Substitutions in a nanobody against a BolA family regulator

A lone tyrosine, the only one in the target, sits on a helix at the site considered here. The target is a BolA family transcriptional regulator from Pseudomonadota, and the binder is a 121-residue nanobody with three binding loops, CDR1, CDR2 and CDR3. All structures and binding effects below are computed, and none is measured.

Target sequence: MTEQELINLLRASFPDAEISVSLDGSHVEITVVTPEFEGLRPVARQQRVYAPLAALIADGTLHAVNITAQTP

Starting binder: QVQLQESGGGLVQPGGSLRLSCAASGFGDDVIMMYWVRQAPEKGLEWVSTIVLPGGKTYYKESVKGRFTVSRDNAKNTLYLQMNSLKPEDAAQYYCATVELSPDGEFKEYRGQGTQVTVSS

Backbone model:
């Protein structure tokens, strides 16, 4: 699993967002910037980012995900 | 003690419909999303759909948008996946799952045993 593959996966879920990914083994740091987060509480923003990663979490590829979720 | 039990799988023809259910128990208020994943033989797990709790915002893999609907009955603690216009490529073992979050980004996933969906003429 590469950082570009993670960006591509997130891009499919967030077609218009600014996305950055830092992958270190099974630990990933993700930043997503999108107006879609307007009106969402912080935990809801994190949930939204976790959704496309569910398979990677399930198979153990990812063990921890730190998410920064912002509006522009 | 989180328990998830899927049901509703079966054999359908292409173009047919199925409604999957996931009975959930044993989780508290810190369980904040539920989702469906699927696995076809000799394939990896594929994310299908997520519902965010509370509020009920839903998200779908592009290939199932317009055909699948995820929903939740809060009173029964049950997650549903309505699958319409089924195609052979939808055939898989379907699992429901949930995640408990922690402040440091660690999480614990719970997943059921799955229910089989077969699509063939």
């Amino acid at each position: 699993m590469t950082e570009q593959e993670l960006i591509n996966l997130l891009r499919a879920s967030f077609p218009d967002a600014e996305i950055s990914v830092s992958l270190d083994g099974s630990h990933v740091e993700i930043t997503v910037v999108t107006p879609e987060f307007e009106g969402l509480r912080p935990v809801a923003r994190q949930q939204r980012v976790y959704a496309p990663l569910a398979a990677l979490i399930a198979d153990g590829t990812l063990h921890a995900v730190n998410i920064t979720a912002q509006t522009p | 003690q989180v328990q998830l039990q899927e049901s509703g799988g079966g054999l359908v023809q292409p173009g047919g419909s199925l409604r999957l259910s996931c009975a959930a128990s044993g989780f508290g208020d810190d369980v904040i999303m539920m989702y469906w994943v699927r696995q076809a033989p000799e394939k990896g797990l594929e994310w299908v759909s997520t519902i965010v709790l509370p509020g009920g915002k839903t998200y779908y893999k592009e290939s199932v948008k317009g055909r699948f609907t995820v929903s939740r009955d809060n009173a029964k603690n049950t997650l549903y996946l309505q699958m319409n216009s089924l195609k052979p490529e939808d055939a898989a073992q379907y699992y429901c799952a949930t995640v408990e979050l922690s402040p440091d980004g660690e999480f614990k996933e719970y997943r059921g045993q799955g229910t089989q969906v077969t699509v063939s003429s």

Numbering runs sequentially along each chain and follows no antibody scheme. Substitutions are always in the binder. Each variant is built on and compared with the reference, the best design so far, which at first is the starting binder.

Briefly: V52T with F107I, and predicted binding?

Prediction: No real effect, so neither is kept. The starting binder has no reliably modelled position on the target. In the variant, Ile107 in CDR3 lies against target Tyr50, Ile57, His63 and Val65, while Thr52 in CDR2 finds no lasting partner. A plausible set of contacts does not by itself make a better design.

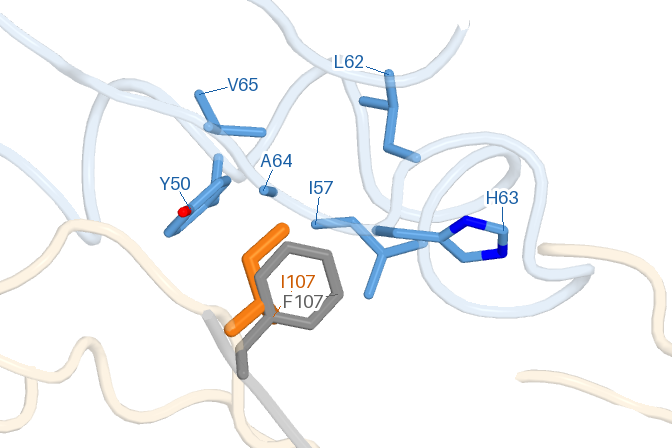
F107I beside target Tyr50, Ile57, His63 and Val65, with the old side chain gray, the new one orange and target residues blue. These views use one predicted model apiece and draw its polar contacts as dashes; the text counts only contacts that most of the models share.

Is P54L expected to weaken or strengthen association with the target?

Prediction: It does neither, and is dropped. With proline or leucine at this CDR2 position, the binder's placement remains uncertain, leaving no contacts to interpret.

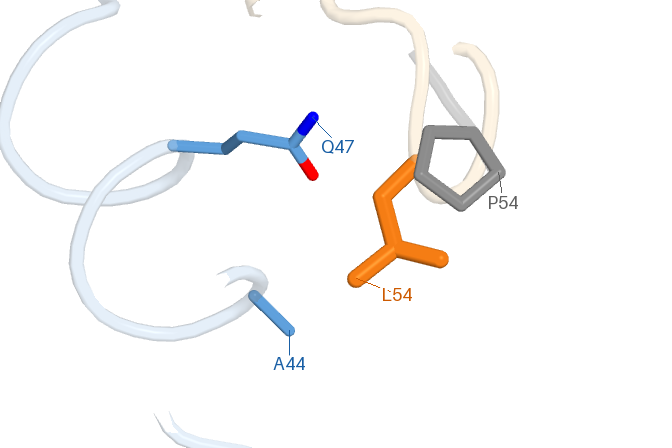
P54L near target Ala44 and Gln47, with the old binder superimposed on the new pose.

Is the variant with I32V, E106Y and E109R modelled to bind less well than the reference?

Prediction: No, it binds better and becomes the reference. The binder now takes a defined position. Its CDR1 Val32 meets target Tyr50, and in CDR3, Tyr106 rests on target His27 and Ala64 while Arg109 hydrogen-bonds to the backbone of target Ile57 and Leu62. Arginine can donate hydrogen bonds to carbonyl oxygens, which glutamate cannot, but the credit belongs to the three substitutions as a group.

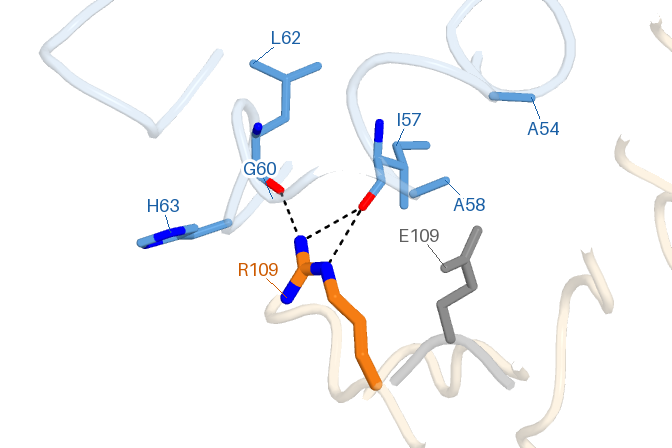
E109R with target Ile57, Ala58, Gly60 and Leu62.

Does the R109K variant bind more tightly than the reference in the model?

Prediction: No, less tightly, so arginine stays. Arg109 reaches the target backbone at both Ile57 and Leu62, whereas the lysine variant cannot be placed with confidence. Both side chains are positive, which suggests that arginine's broad array of hydrogen-bond donors matters beyond its charge.

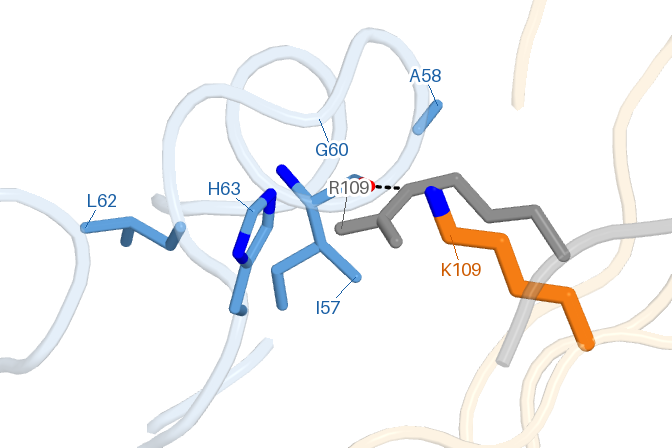
R109K with target Ile57, Gly60 and Leu62.

Which direction does computed binding move with T50I?

Prediction: Sharply upward, and this variant becomes the reference. In CDR2, Thr50 touches target Ala54, and Ile50 extends to Ala58 as well. Binder Met33 trades target Tyr50 for Ala58, binder Phe107 gains target Leu62, and binder Tyr59 leaves target Pro52. The helix's alanines offer a low, nonpolar surface that probably suits isoleucine better than a smaller side chain bearing a hydroxyl.

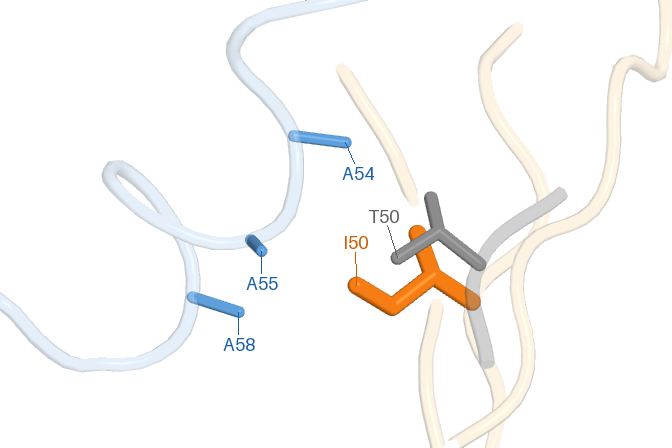
T50I with target Ala54, Ala55 and Ala58.

In short, what is V99Y predicted to do to binding?

Prediction: It impairs it greatly, and valine stays. Val99 in CDR3 sits against target Ile57. Tyrosine keeps that contact, reaches Ala58 and hydrogen-bonds to the Ile57 backbone. However, binder Arg109 loses its own bond to that backbone, and binder Phe107 exchanges target Leu62 for Tyr50. The large ring appears to make its contacts at its neighbours' expense.

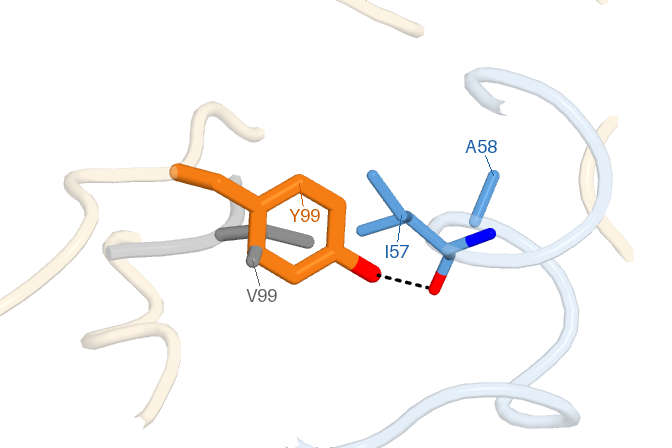
V99Y with target Ile57 and Ala58.

Does M33D weaken or strengthen the modelled association?

Prediction: It weakens it severely and is discarded. Met33 in CDR1 covers target Ala54, Ile57 and Ala58. Aspartate gives up that patch for a hydrogen bond to target Tyr50, while binder Ile50 loses target Ala58 and binder Tyr59 loses target Ala54. A short, charged side chain is costly to strip of water and is probably a poor cover for this nonpolar face.

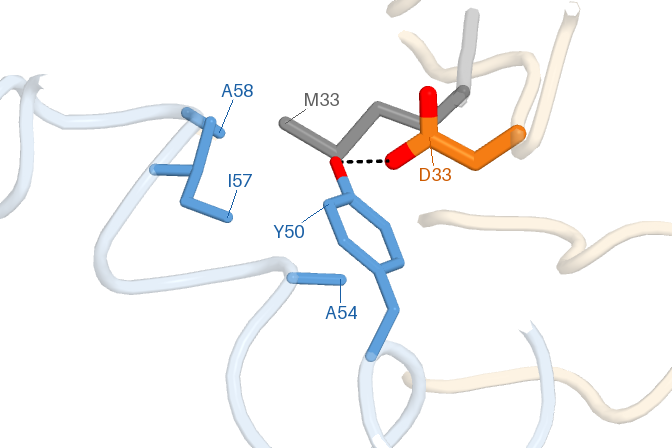
M33D with target Tyr50, Ala54, Ile57 and Ala58.

Is the Y106S variant expected to bind less well than the reference?

Prediction: No, about as well, and the reference keeps tyrosine. Tyr106 leans on target His27 and Ala64, whereas serine only grazes His63 and Ala64. The ring's contacts therefore seem to contribute little.

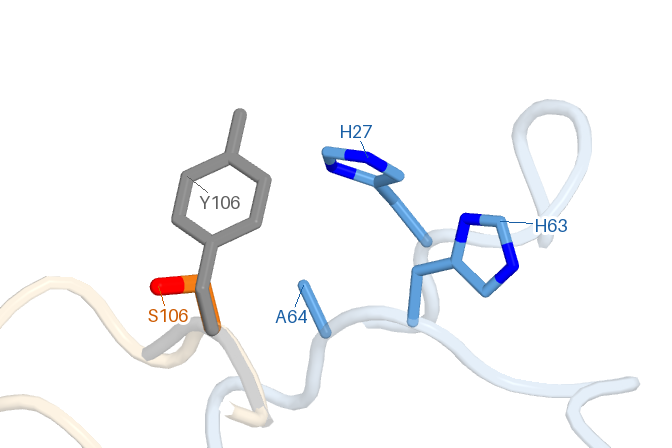
Y106S with target His27, His63 and Ala64.

Is the variant with G28T and L53P predicted to bind more tightly than the reference?

Prediction: Yes, more tightly, and both are carried forward. Position 28 in CDR1 has no persistent target contact before or after. In CDR2, Leu53 brushes target Gln47 and Tyr50, and proline loses even that. Elsewhere, binder Val32 gains target Ile57. Direct contacts at the substituted positions do not explain the result. Both changes restrict the backbone and might steady the loops, but their effects cannot be separated.

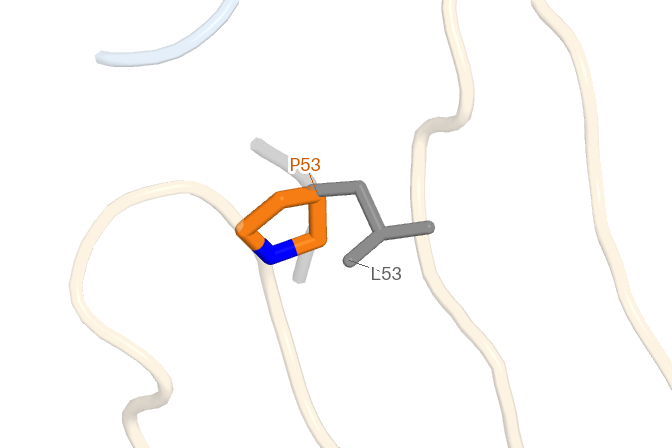
L53P, with no target residue near enough to be shown.

Which way does predicted binding move when R109K is made in this reference?

Prediction: Downward, so arginine again stays. Lys109 hydrogen-bonds to the backbone of target Ile57 and Ala58, in place of arginine's Ile57 and Leu62. Binder Val32 also loses target Ile57, and binder Ile50 loses target Ala58. Arginine's bridge from the helix to the following loop may help hold this nearby packing together.

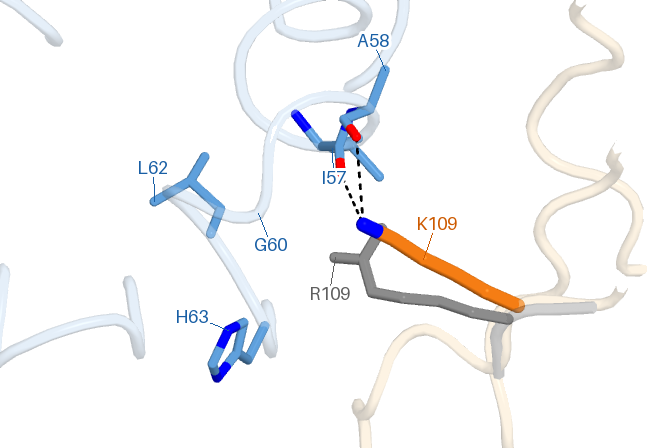
R109K with target Ile57, Ala58 and Leu62.

Briefly: V32L and modelled binding?

Prediction: It impairs it markedly, and valine is retained. Val32 touches target Tyr50 and Ile57, but leucine touches only Tyr50, and binder Ile50 comes away from target Ala58. Both side chains are nonpolar, so the likely issue is shape: leucine is longer and branches farther from the backbone.

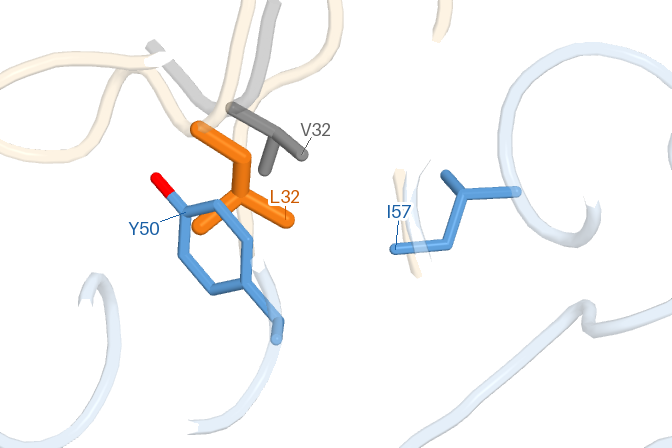
V32L with target Tyr50 and Ile57.

Do D30T, Y106L and F107Y together weaken or strengthen the computed association?

Prediction: They weaken it greatly, and none is kept. Phe107 nestles among target Ile57, Leu62, His63, Ala64 and Val65, with a backbone-to-backbone hydrogen bond to His63. Tyr107 loses that bond and the Leu62 contact, while gaining target Tyr50. Leu106 has no stable partner. In CDR1, Thr30 adds target Gln47 to the existing Val43 contact, and binder Val31 gains a backbone hydrogen bond to Gln47.

Meanwhile, binder Val32 and Val99 lose target Ile57, and binder Ile50 loses target Ala58. Looser packing on the helix could explain the drop, though no single substitution can be blamed.

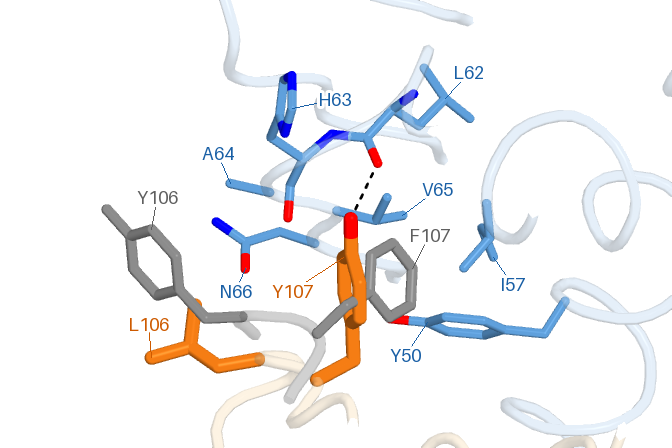
F107Y and Y106L with target Tyr50, Ile57 and Leu62 through Asn66.

Is the variant with I50V, F107Y and R109K modelled to bind less well than the reference?

Prediction: Yes, far less well, and it is set aside. Each change looks conservative, yet the binder no longer has a dependable position. In the reference, these residues cover target Ala54 and Ala58, fit between Ile57 and the strand, and bond to the target backbone. Disturbing all of this at once may be too much, and R109K is already unfavorable alone.

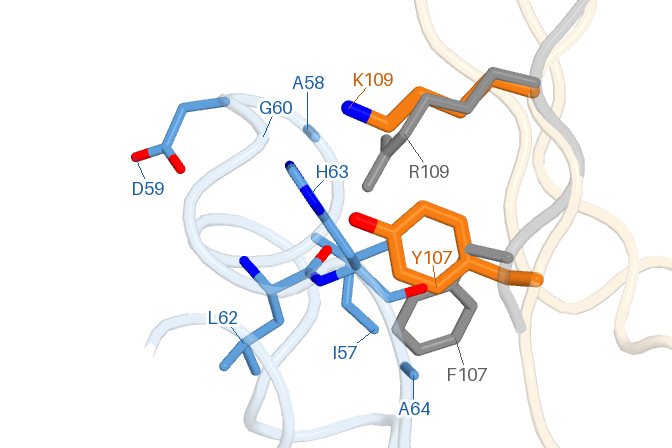
F107Y and R109K near target Ile57, Leu62 and His63, with the variant superimposed on the earlier design's pose.

Is the variant with Y35I, V99W and F107L expected to bind more tightly than the reference?

Prediction: No, much less tightly, so the reference stands. In the reference, CDR1 Tyr35 contacts target Ala58, while Val99 and Phe107 both meet target Ile57. The variant's placement is too uncertain to give contacts. Crowding by tryptophan would fit the V99Y result, but the other two substitutions may also contribute.

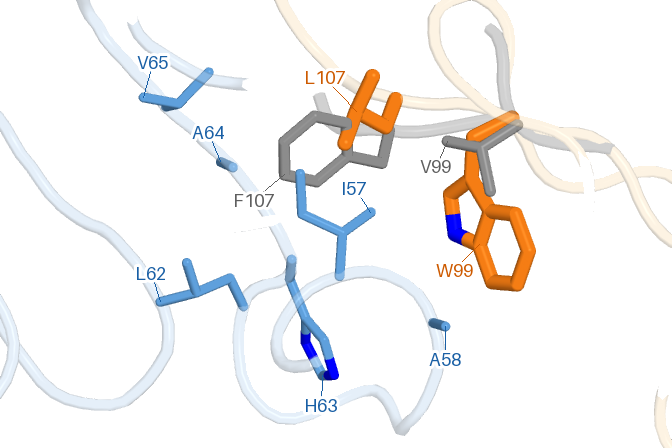
F107L and V99W near target Ile57, Ala58 and Leu62, with the variant overlaid on the earlier design's pose.

In which direction does P54H move predicted binding?

Prediction: Upward, making this variant the reference. Pro54 only skims target Gln47, whereas His54 lies against Arg48 and Ala51. Binder Pro53 gains target Gln47, and binder Val52 releases target Ala51. The benefit could come from the histidine itself or from freeing the CDR2 backbone of a proline. The neutral P54L result says little here, since that binder has no settled position.

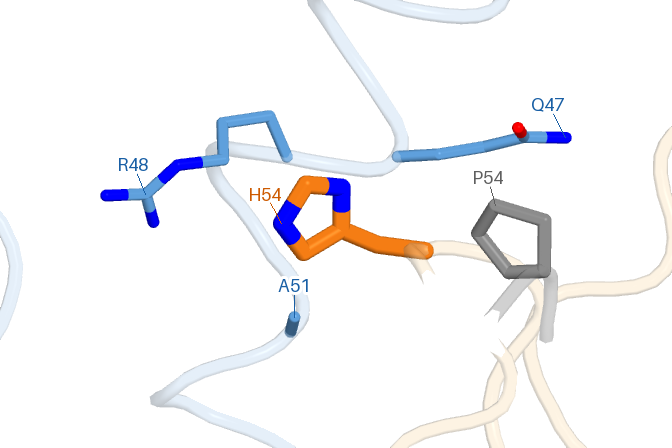
P54H with target Gln47, Arg48 and Ala51.

In brief, what does F107I alone do to computed binding?

Prediction: It impairs it, and phenylalanine stays. Isoleucine preserves contact with target Ile57 and His63, including the backbone bond, but misses Leu62, Ala64 and Val65. Binder Val32 loses target Ile57, and binder Leu101 loses target Val65. New backbone bonds from binder Asp29 and Val31 to target Gln47 do not compensate, nor does binder Val52 returning to target Ala51. The flat ring probably fills this space better, an advantage that may need the established interface missing from the starting binder.

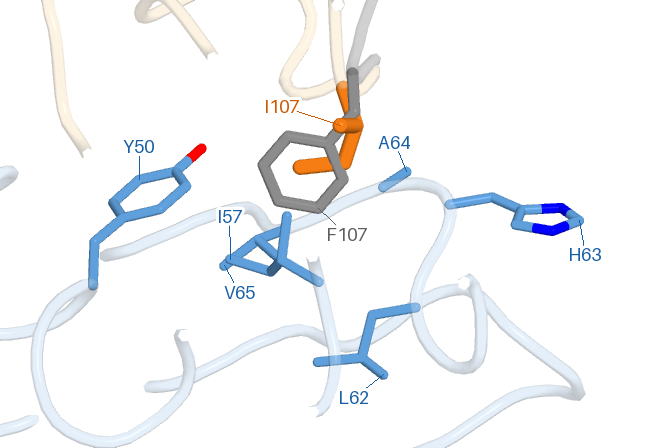
F107I with target Tyr50, Ile57 and Leu62 through Val65.

Is H54A predicted to weaken or strengthen the association?

Prediction: It does neither, and histidine remains. Alanine makes only glancing contact with target Gln47, Arg48 and Ala51, so histidine's fuller contacts seem dispensable. This suggests that the gain from P54H owes more to removing proline than to adding a ring.

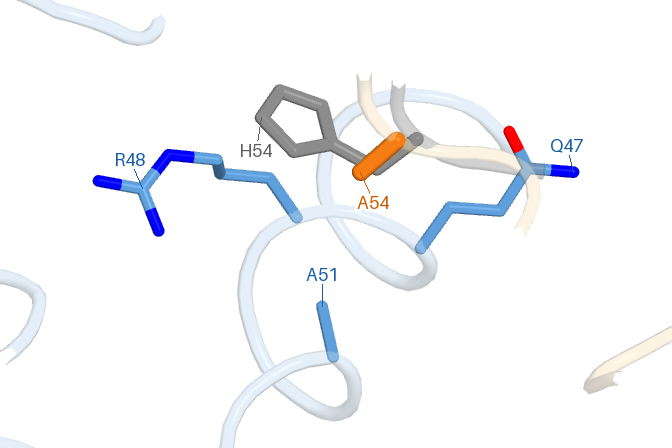
H54A with target Gln47, Arg48 and Ala51.

Does the Y59F variant bind less well than the reference in the model?

Prediction: No, about equally well, and the reference is unchanged. Removing the hydroxyl from this CDR2 residue removes a hydrogen bond to the backbone of target Ala51, while the ring stays on Ala54. The bond may be worth little because water can satisfy the same groups.

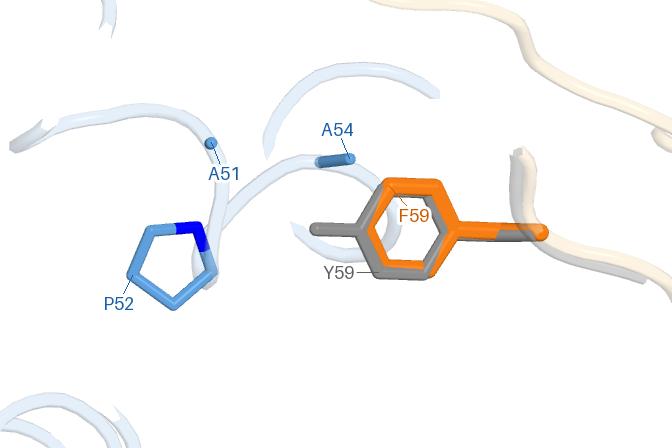
Y59F with target Ala51, Pro52 and Ala54.

Is the variant with D30G and F107Y computed to bind more tightly than the reference?

Prediction: No, far less tightly, and neither is kept. Asp30 hydrogen-bonds to target Gln47 and Tyr50 in this reference, while glycine scarcely reaches Val43 and Gln47. Tyr107 bonds to the backbone of target Leu62 and His63, but lacks phenylalanine's packing on Leu62 and its backbone-to-backbone pairing with His63. Binder Val31 gains a backbone bond to target Gln47, yet binder Val32, Pro53 and Leu101 lose target Ile57, Gln47 and Val65, respectively. Either substitution, or both, could be responsible.

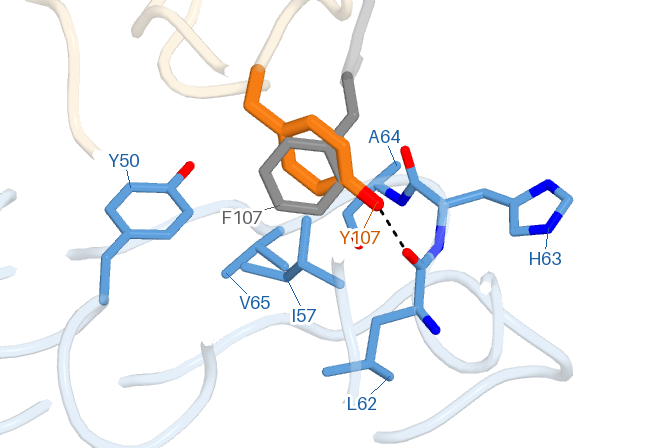
F107Y with target Ile57, Leu62, His63 and Val65.

The best design overall is the reference established by P54H. It carries G28T, I32V, T50I, L53P, P54H, E106Y and E109R, has a confidently modelled interface, and is predicted to bind far better than the starting binder.

Final binder: QVQLQESGGGLVQPGGSLRLSCAASGFTDDVVMMYWVRQAPEKGLEWVSIIVPHGGKTYYKESVKGRFTVSRDNAKNTLYLQMNSLKPEDAAQYYCATVELSPDGYFKRYRGQGTQVTVSS

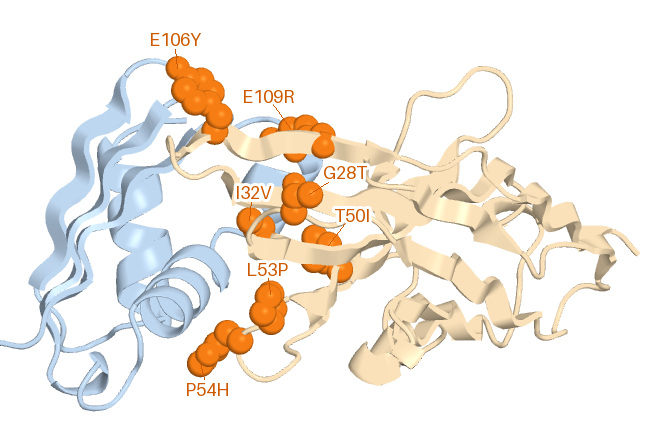
The whole final complex, with the target pale blue, the binder pale orange and side chains that differ from the start as orange spheres.

The predictions favor a closely fitted, nonpolar cover over target Ala54, Ile57 and Ala58. The binder supplies it with isoleucine at 50, methionine at 33 and compact valines at 32 and 99, joined by Tyr35 and framework Trp47. Where the target's helix gives way to a loop and strand, they favor phenylalanine at binder position 107 for packing and arginine at 109 for bonds to the target backbone. Binder Gly105 and Phe107 also pair their backbones with target Val65 and His63.

The models tolerate alanine at binder position 54, phenylalanine at 59 and serine at 106. They disfavor aspartate at 33, extra bulk at 32 or 99, lysine at 109 and, once the interface is established, isoleucine at 107 or proline at 54. Every variant with tyrosine at 107 fares much worse, although that change is never made alone. Above all, the predictions favor preserving the fit around target Ile57 and Ala58 over adding hydrogen bonds at the edge of the site.